# A helical minibinder against a Bacteroidales DUF86 protein

The binder covers a surface of helices and adjoining loops on its target, a DUF86 domain-containing protein from Bacteroidales. Much of this surface is hydrophobic, with aspartates and other polar groups interspersed.

Target sequence: MESTLKEEILDKFLQLSESISIIEDRCKNIQNVDDFLLSPWGMTVLDACIMRIQVIGETIKAIDDKTQRSFFKDYPQVPWAKVIGLRNIISHEYANIDYEIIWVVITKHLPPLKETVENIIKDLS

Starting binder, 82 residues: DDEEEELLRLLEAESEEAFRAAWIAHRAYEAIEAEIEARGGRPTPAQRARRERLERDMDEKREPLQTVIYALRELKRRRAAR

Backbone model:
Amino acid sequence: MESTLKEEILDKFLQLSESISIIEDRCKNIQNVDDFLLSPWGMTVLDACIMRIQVIGETIKAIDDKTQRSFFKDYPQVPWAKVIGLRNIISHEYANIDYEIIWVVITKHLPPLKETVENIIKDLS
Amino acid sequence: DDEEEELLRLLEAESEEAFRAAWIAHRAYEAIEAEIEARGGRPTPAQRARRERLERDMDEKREPLQTVIYALRELKRRRAAR
Repeated sequence: MESTLKEEILDKFLQLSESISIIEDRCKNIQNVDDFLLSPWGMTVLDACIMRIQVIGETIKAIDDKTQRSFFKDYPQVPWAKVIGLRNIISHEYANIDYEIIWVVITKHLPPLKETVENIIKDLS
Repeated sequence: DDEEEELLRLLEAESEEAFRAAWIAHRAYEAIEAEIEARGGRPTPAQRARRERLERDMDEKREPLQTVIYALRELKRRRAAR
């Protein structure tokens, strides 16, 4: 892999790690899915998390495109196509956001994604 | 039983409708805040008035959502404990 491409991709993975960390920090006081709905700040946190999840999907798509869809084959433990699909969580039905799916993404899917992203950063550094 | 399942169905339908209303109101409030932020945090008088109306609407929509979510959570908790 060319040195310039490697640096660009590393930068995007650093942005991914930061985005996941921001979600984790914003949700540290959210103990269950209903907490998004039962306080004034809970919907603000939910909105911010949705925006960051979309950014994560866009960033992964950009990496996949820049590497001609070959980079993630070395990391099959993550369902990258599904993560890329997170970009579309809101686009079709803004008024019908499924906050329980958002909660599942945050609590079940982001932690193993972050682990793999950290390993990729280590491999590229 | 049949009565408890009907109550669950009604509360779930109410929660979906209440969430939709509260979410639309929340997004409208966030949009006016973004407009004001784009002006360096200095709202025009019209923006200030609109923000106040949207904040009231958001608060009004949140109250029934919280009521139905609390009732729904309690019903589900009781059913799971059986």

Binder helix 1 lays F19, W23 and H26 against the target's M43, L46, D47 and the loop around Y94. Helix 2 sets R62, Q66, I69 and R73 along the target stretch from D34 to P40. All structures and binding outcomes here are computed predictions, not measurements. Each candidate is made from the baseline, the best design so far, and compared with it.

## Around the target's N96 loop and M43 helix

R20W is a probable impairment to target binding. On binder helix 1, R20 hydrogen-bonds to the target's loop residue N96. The variant cannot be placed with confidence, so its contacts are unknown, but a rigid indole may be a poor substitute for a flexible hydrogen-bond donor.

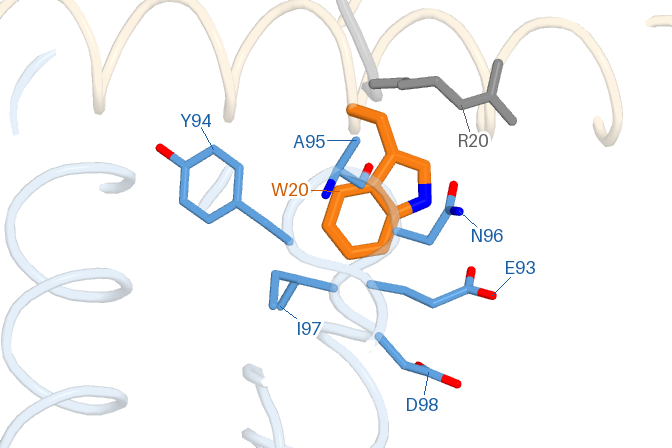
R20W laid onto the baseline pose near target Y94, A95, N96 and I97, with the old side chain gray, the new one orange and target residues blue. Throughout, dashed lines are the polar contacts of just the one model drawn; some don't hold up in repeat predictions, and the text doesn't count them.

The binder is altered by L65F, and its predicted grip loosens. L65, on binder helix 2, only grazes the target's L37 and M43. No reliable pose emerges with phenylalanine, whose ring may be too bulky for this spot.

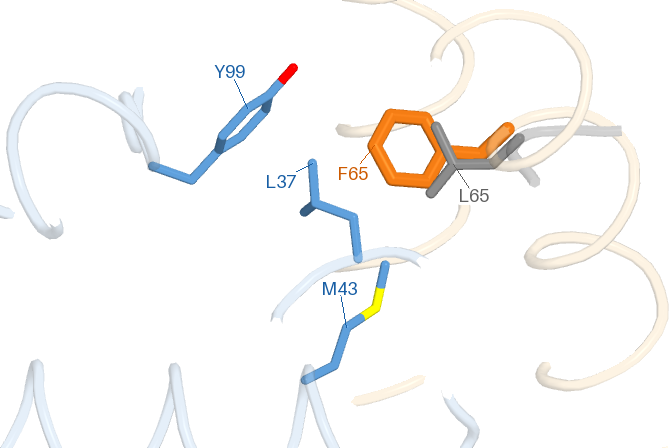
L65F beside target L37, M43 and Y99.

In mutant E30D, modelled target binding is diminished. E30, on binder helix 1, lies just within reach of target T44 and D47. Aspartate keeps the negative charge on a shorter side chain. The variant's placement is uncertain, and such faint starting contacts do not explain the loss.

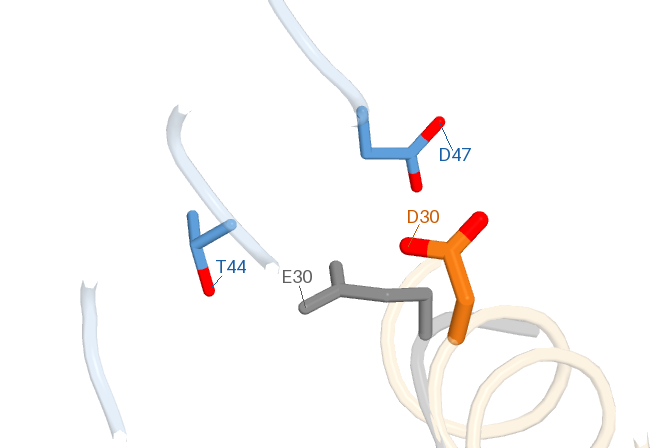
E30D laid onto the baseline pose, with target T44 and D47.

Predicted affinity for F19I/R20N is compromised. Binder F19 rests against target L37, M43, I97 and Y99, while its neighbor R20 bonds to target N96. Both replacements have less reach, but there is no dependable pose, and neither swap can be blamed alone. The starting design remains the baseline.

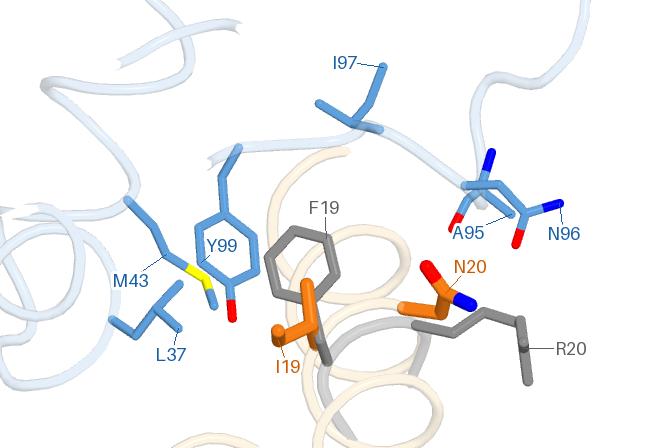
F19I/R20N laid onto the baseline pose, among target L37, M43, N96, I97 and Y99.

## The target's aspartates, D34 and D47

S15K is a probable improvement in binding, and a large one. Serine at this helix 1 position makes no lasting contact with the target. Lysine forms a salt bridge with target D34 and lies against Y99, so both its charged tip and its hydrocarbon stem appear useful. Although binder R27 stops packing against target D47, this candidate becomes the baseline.

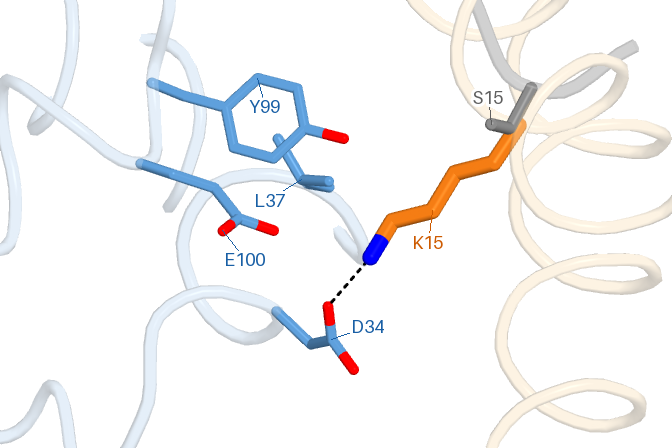
S15K with target D34, L37, Y99 and E100.

Altering the binder by I69W loosens its expected grip sharply. I69, on binder helix 2, nestles against target D34, L37 and L38. The tryptophan variant has no trustworthy pose. Plausibly, isoleucine already fills the space and a large indole crowds it.

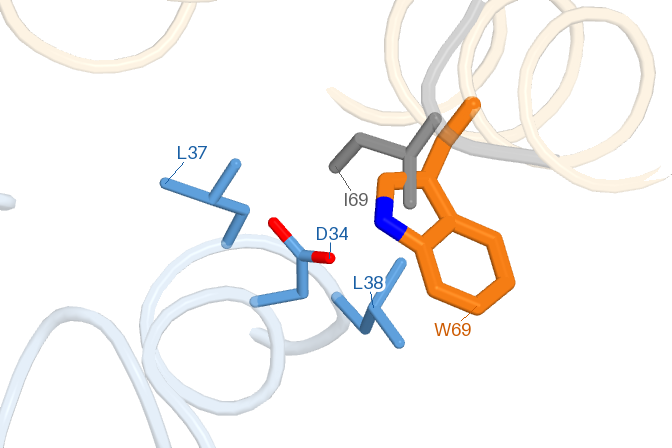
I69W against target D34, L37 and L38.

In mutant E30N, predicted target binding is roughly preserved. In the current baseline, binder E30 hydrogen-bonds to target T44, whereas asparagine bonds to target D47. Binder A22 also gains contact with target M43. Trading one polar partner for another seems to balance out, and the swap is not kept.

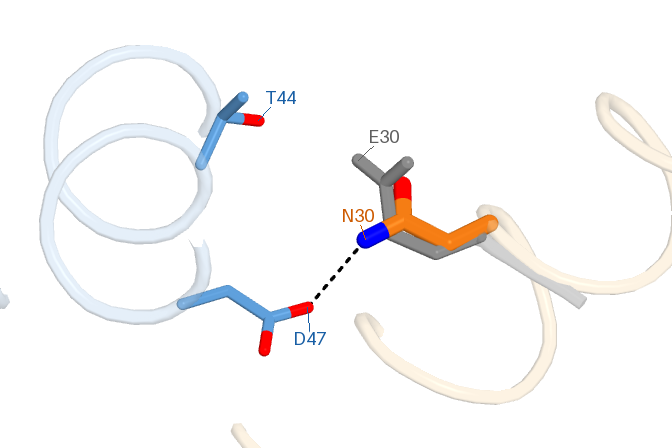
E30N near target T44 and D47.

## The hydrophobic surface from target L37 to I50

Computed affinity for L65P is severely compromised. Binder L65 now packs against target L37, and proline keeps that contact. Elsewhere, binder K15 gains a salt bridge to target E100 but leaves Y99, binder E30 loses its bond to target T44, and binder R62 leaves target S39. Proline lacks the backbone hydrogen that a helix relies on, so these scattered changes may reflect a disturbed helix 2.

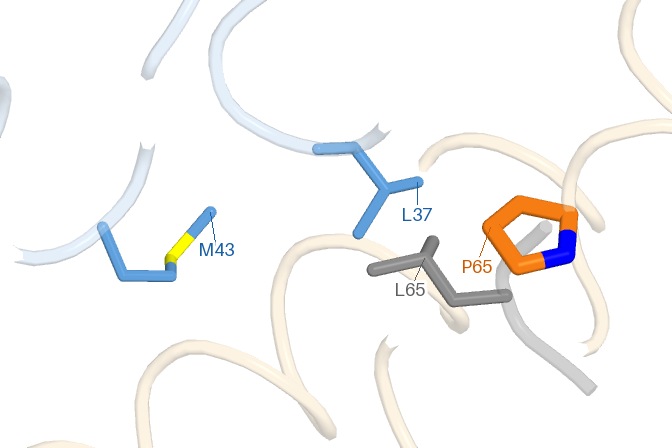
L65P beside target L37 and M43.

R62K is a probable impairment to binding. On binder helix 2, arginine lies against target S39 and P40. Lysine touches M43 instead, and binder H26 gains a hydrogen bond to that residue's backbone. Since the charge is unchanged, leaving S39 and P40 is the likelier cost.

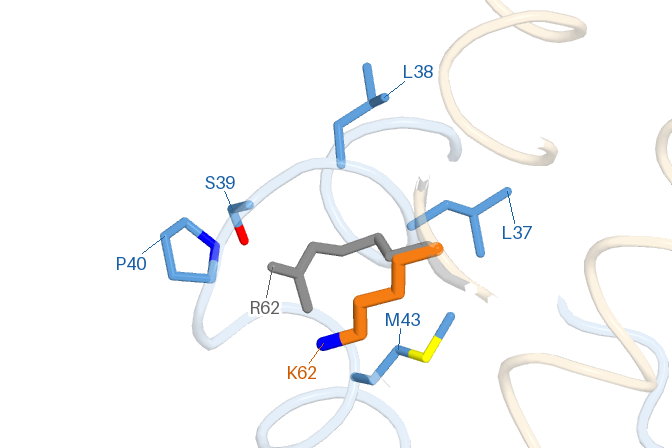
R62K with target S39, P40 and M43.

The binder is altered by F19E, and its modelled grip stays about as it was. The baseline's phenylalanine touches target L37, M43, L46 and Y99. Glutamate retains only L37 and brings its negative charge close to target D34. Binder K15 loses target Y99, while binder W23 gives up target I50 and I97 to pack against L37 and Y99, also hydrogen-bonding to the latter. This rearrangement may compensate for an otherwise unfavorable swap. The baseline keeps F19.

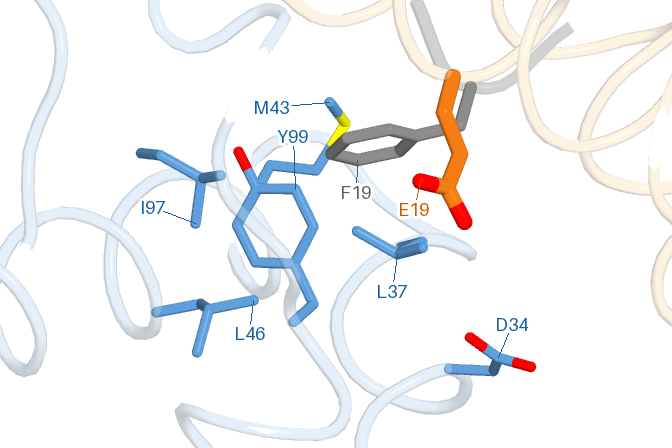
F19E among target D34, L37, M43, L46 and Y99.

In mutant W23R/R27A, expected target binding is diminished. Binder W23 spans target M43, L46, D47, I50, Y94 and I97. Arginine keeps its bond to the Y94 backbone and adds contacts, including a salt bridge with D47, but abandons L46, I50 and I97. Binder A27 still touches target Y94, and binder R20 and H26 gain contacts. The gains may not repay the lost hydrophobic packing, though this candidate does not separate the two swaps.

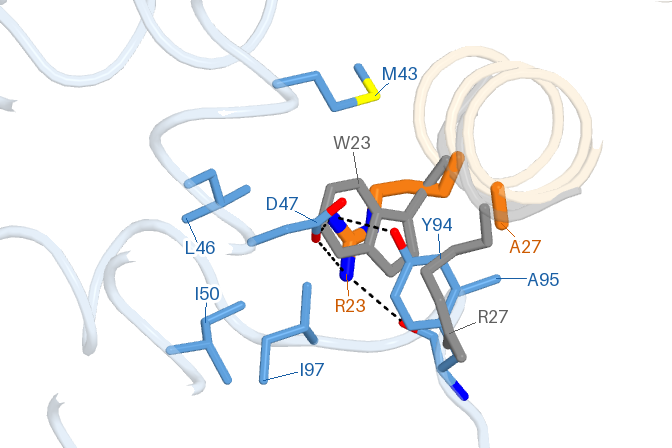
W23R/R27A with target L46, D47, I50, Y94 and I97.

Predicted affinity for L65V is compromised. Leucine and valine both touch target L37, so the contacts leave this unexplained. Valine's shorter reach or weaker preference for helices may matter.

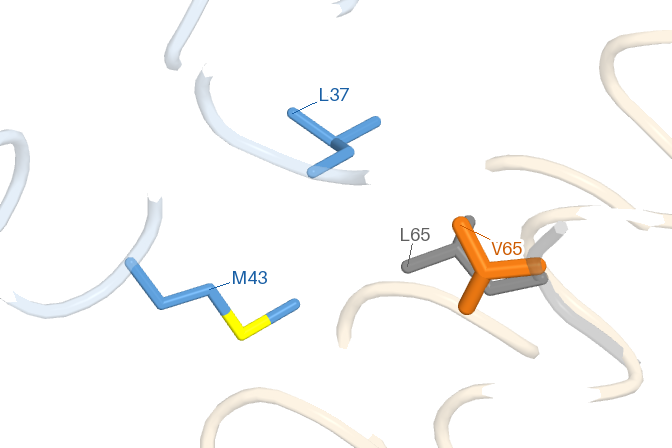
L65V beside target L37 and M43.

## Around target P40

R62F is a probable improvement in binding. Phenylalanine keeps arginine's contacts with target S39 and P40 and adds L38 and M43. Binder H26 also picks up target P40 and a hydrogen bond to T44. An aromatic ring seems to suit this largely nonpolar patch better than either charged side chain. The swap joins S15K in the baseline.

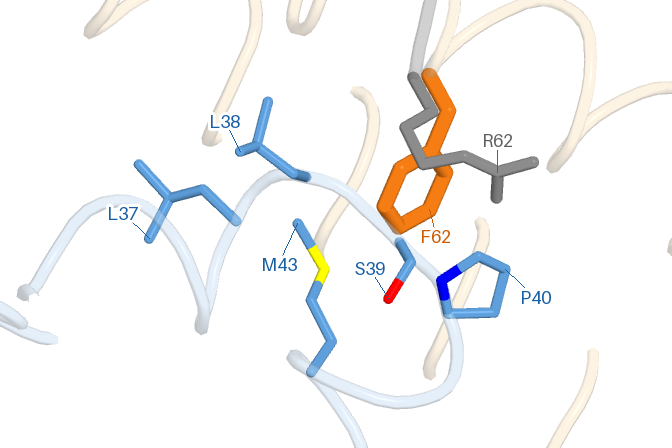
R62F against target L38, S39, P40 and M43.

Altering the binder by D59Y leaves its computed grip about the same. D59, on binder helix 2, has no persistent target partner, while tyrosine reaches target P40. Binder R20 and I24 gain contact with target A95, but binder R27 loses a hydrogen bond to target Y94. These changes may cancel, and the swap is not kept.

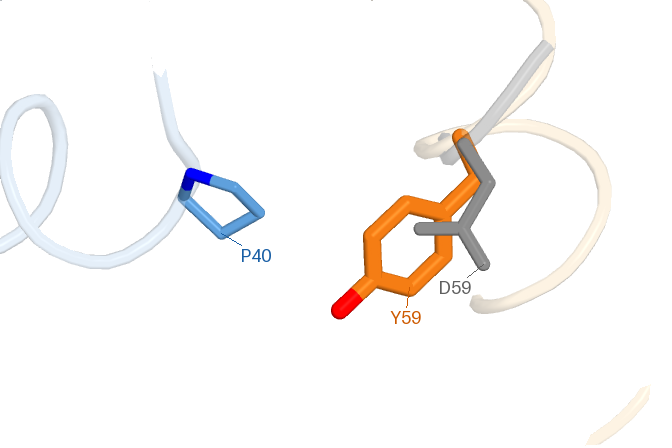
D59Y near target P40.

## Between target T44 and the Y94 loop

In mutant F19M/R27L, predicted target binding is greatly diminished. Methionine holds target L37 and Y99 but loses M43 and L46. Leucine still touches target Y94, without arginine's hydrogen bond to it or salt bridge to D47. Binder H26 loses its packing against target P40 and bond to T44, and binder K15 replaces E16 in bonding to target Y99. The losses may add up, but neither swap is isolated.

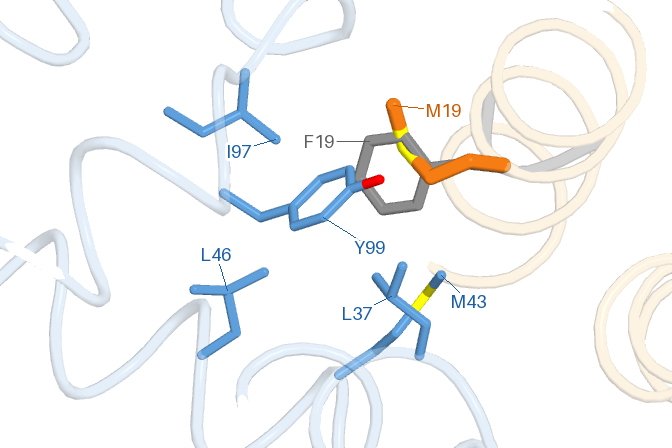
F19M among target L37, M43, L46, I97 and Y99.

Modelled affinity for R27A/E30R is improved. Alanine gives up binder R27's bonds to target D47 and Y94, only brushing the latter. Binder E30 hardly reaches target T44 in this baseline, whereas arginine packs against it and hydrogen-bonds to it. Binder R20 gains a bond to the target's A95 backbone and contact with N96, and binder I24 meets target A95. Removing a negative charge near target D47 may also help, though the credit belongs to the pair. Both swaps are kept.

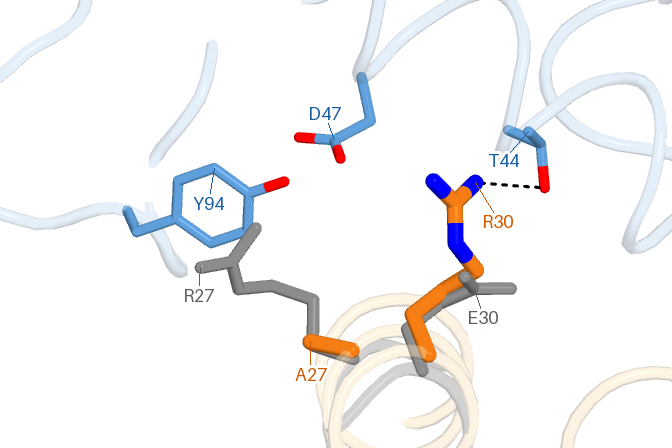
R27A/E30R with target T44, D47 and Y94.

## The whole interface

The best design carries S15K/R27A/E30R/R62F. It is predicted to bind far better than the start, with a confidently modelled interface.

Final binder: DDEEEELLRLLEAEKEEAFRAAWIAHAAYRAIEAEIEARGGRPTPAQRARRERLERDMDEKFEPLQTVIYALRELKRRRAAR

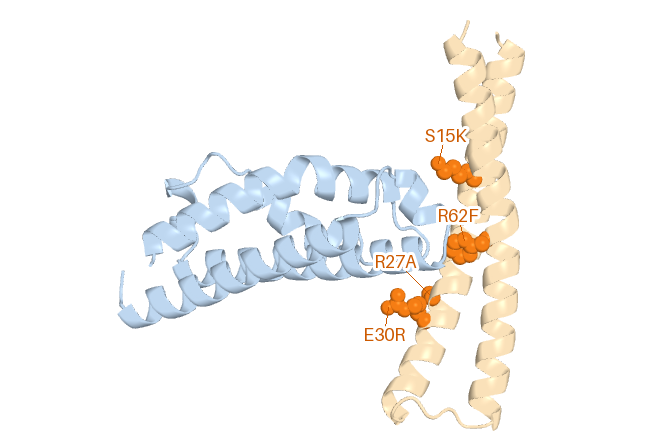
The final complex, with the target pale blue, the binder pale orange and side chains that differ from the start as orange spheres.

The predictions favor a hydrophobic center with polar contacts around it. Binder W23 covers the target's L46, I50, Y94 and I97, and an aromatic ring at binder position 62 covers the patch around target P40. Binder F19 also packs broadly, although glutamate is tolerated there. Near target L37, binder positions 65 and 69 fare best with leucine and isoleucine.

Around this center, the favored design sets positive K15 and R73 against target D34, and long hydrogen-bond donors, R20 and R30, against target N96 and T44. Binder H26 and Q66 add bonds to the target's backbone. Binder position 27 can be small when accompanied by R30.

The predictions argue most strongly against proline at binder position 65, tryptophan at 69 and the F19M/R27L pair. They also disfavor phenylalanine or valine at 65, lysine at 62, tryptophan at 20, aspartate at 30, and the pairs F19I/R20N and W23R/R27A.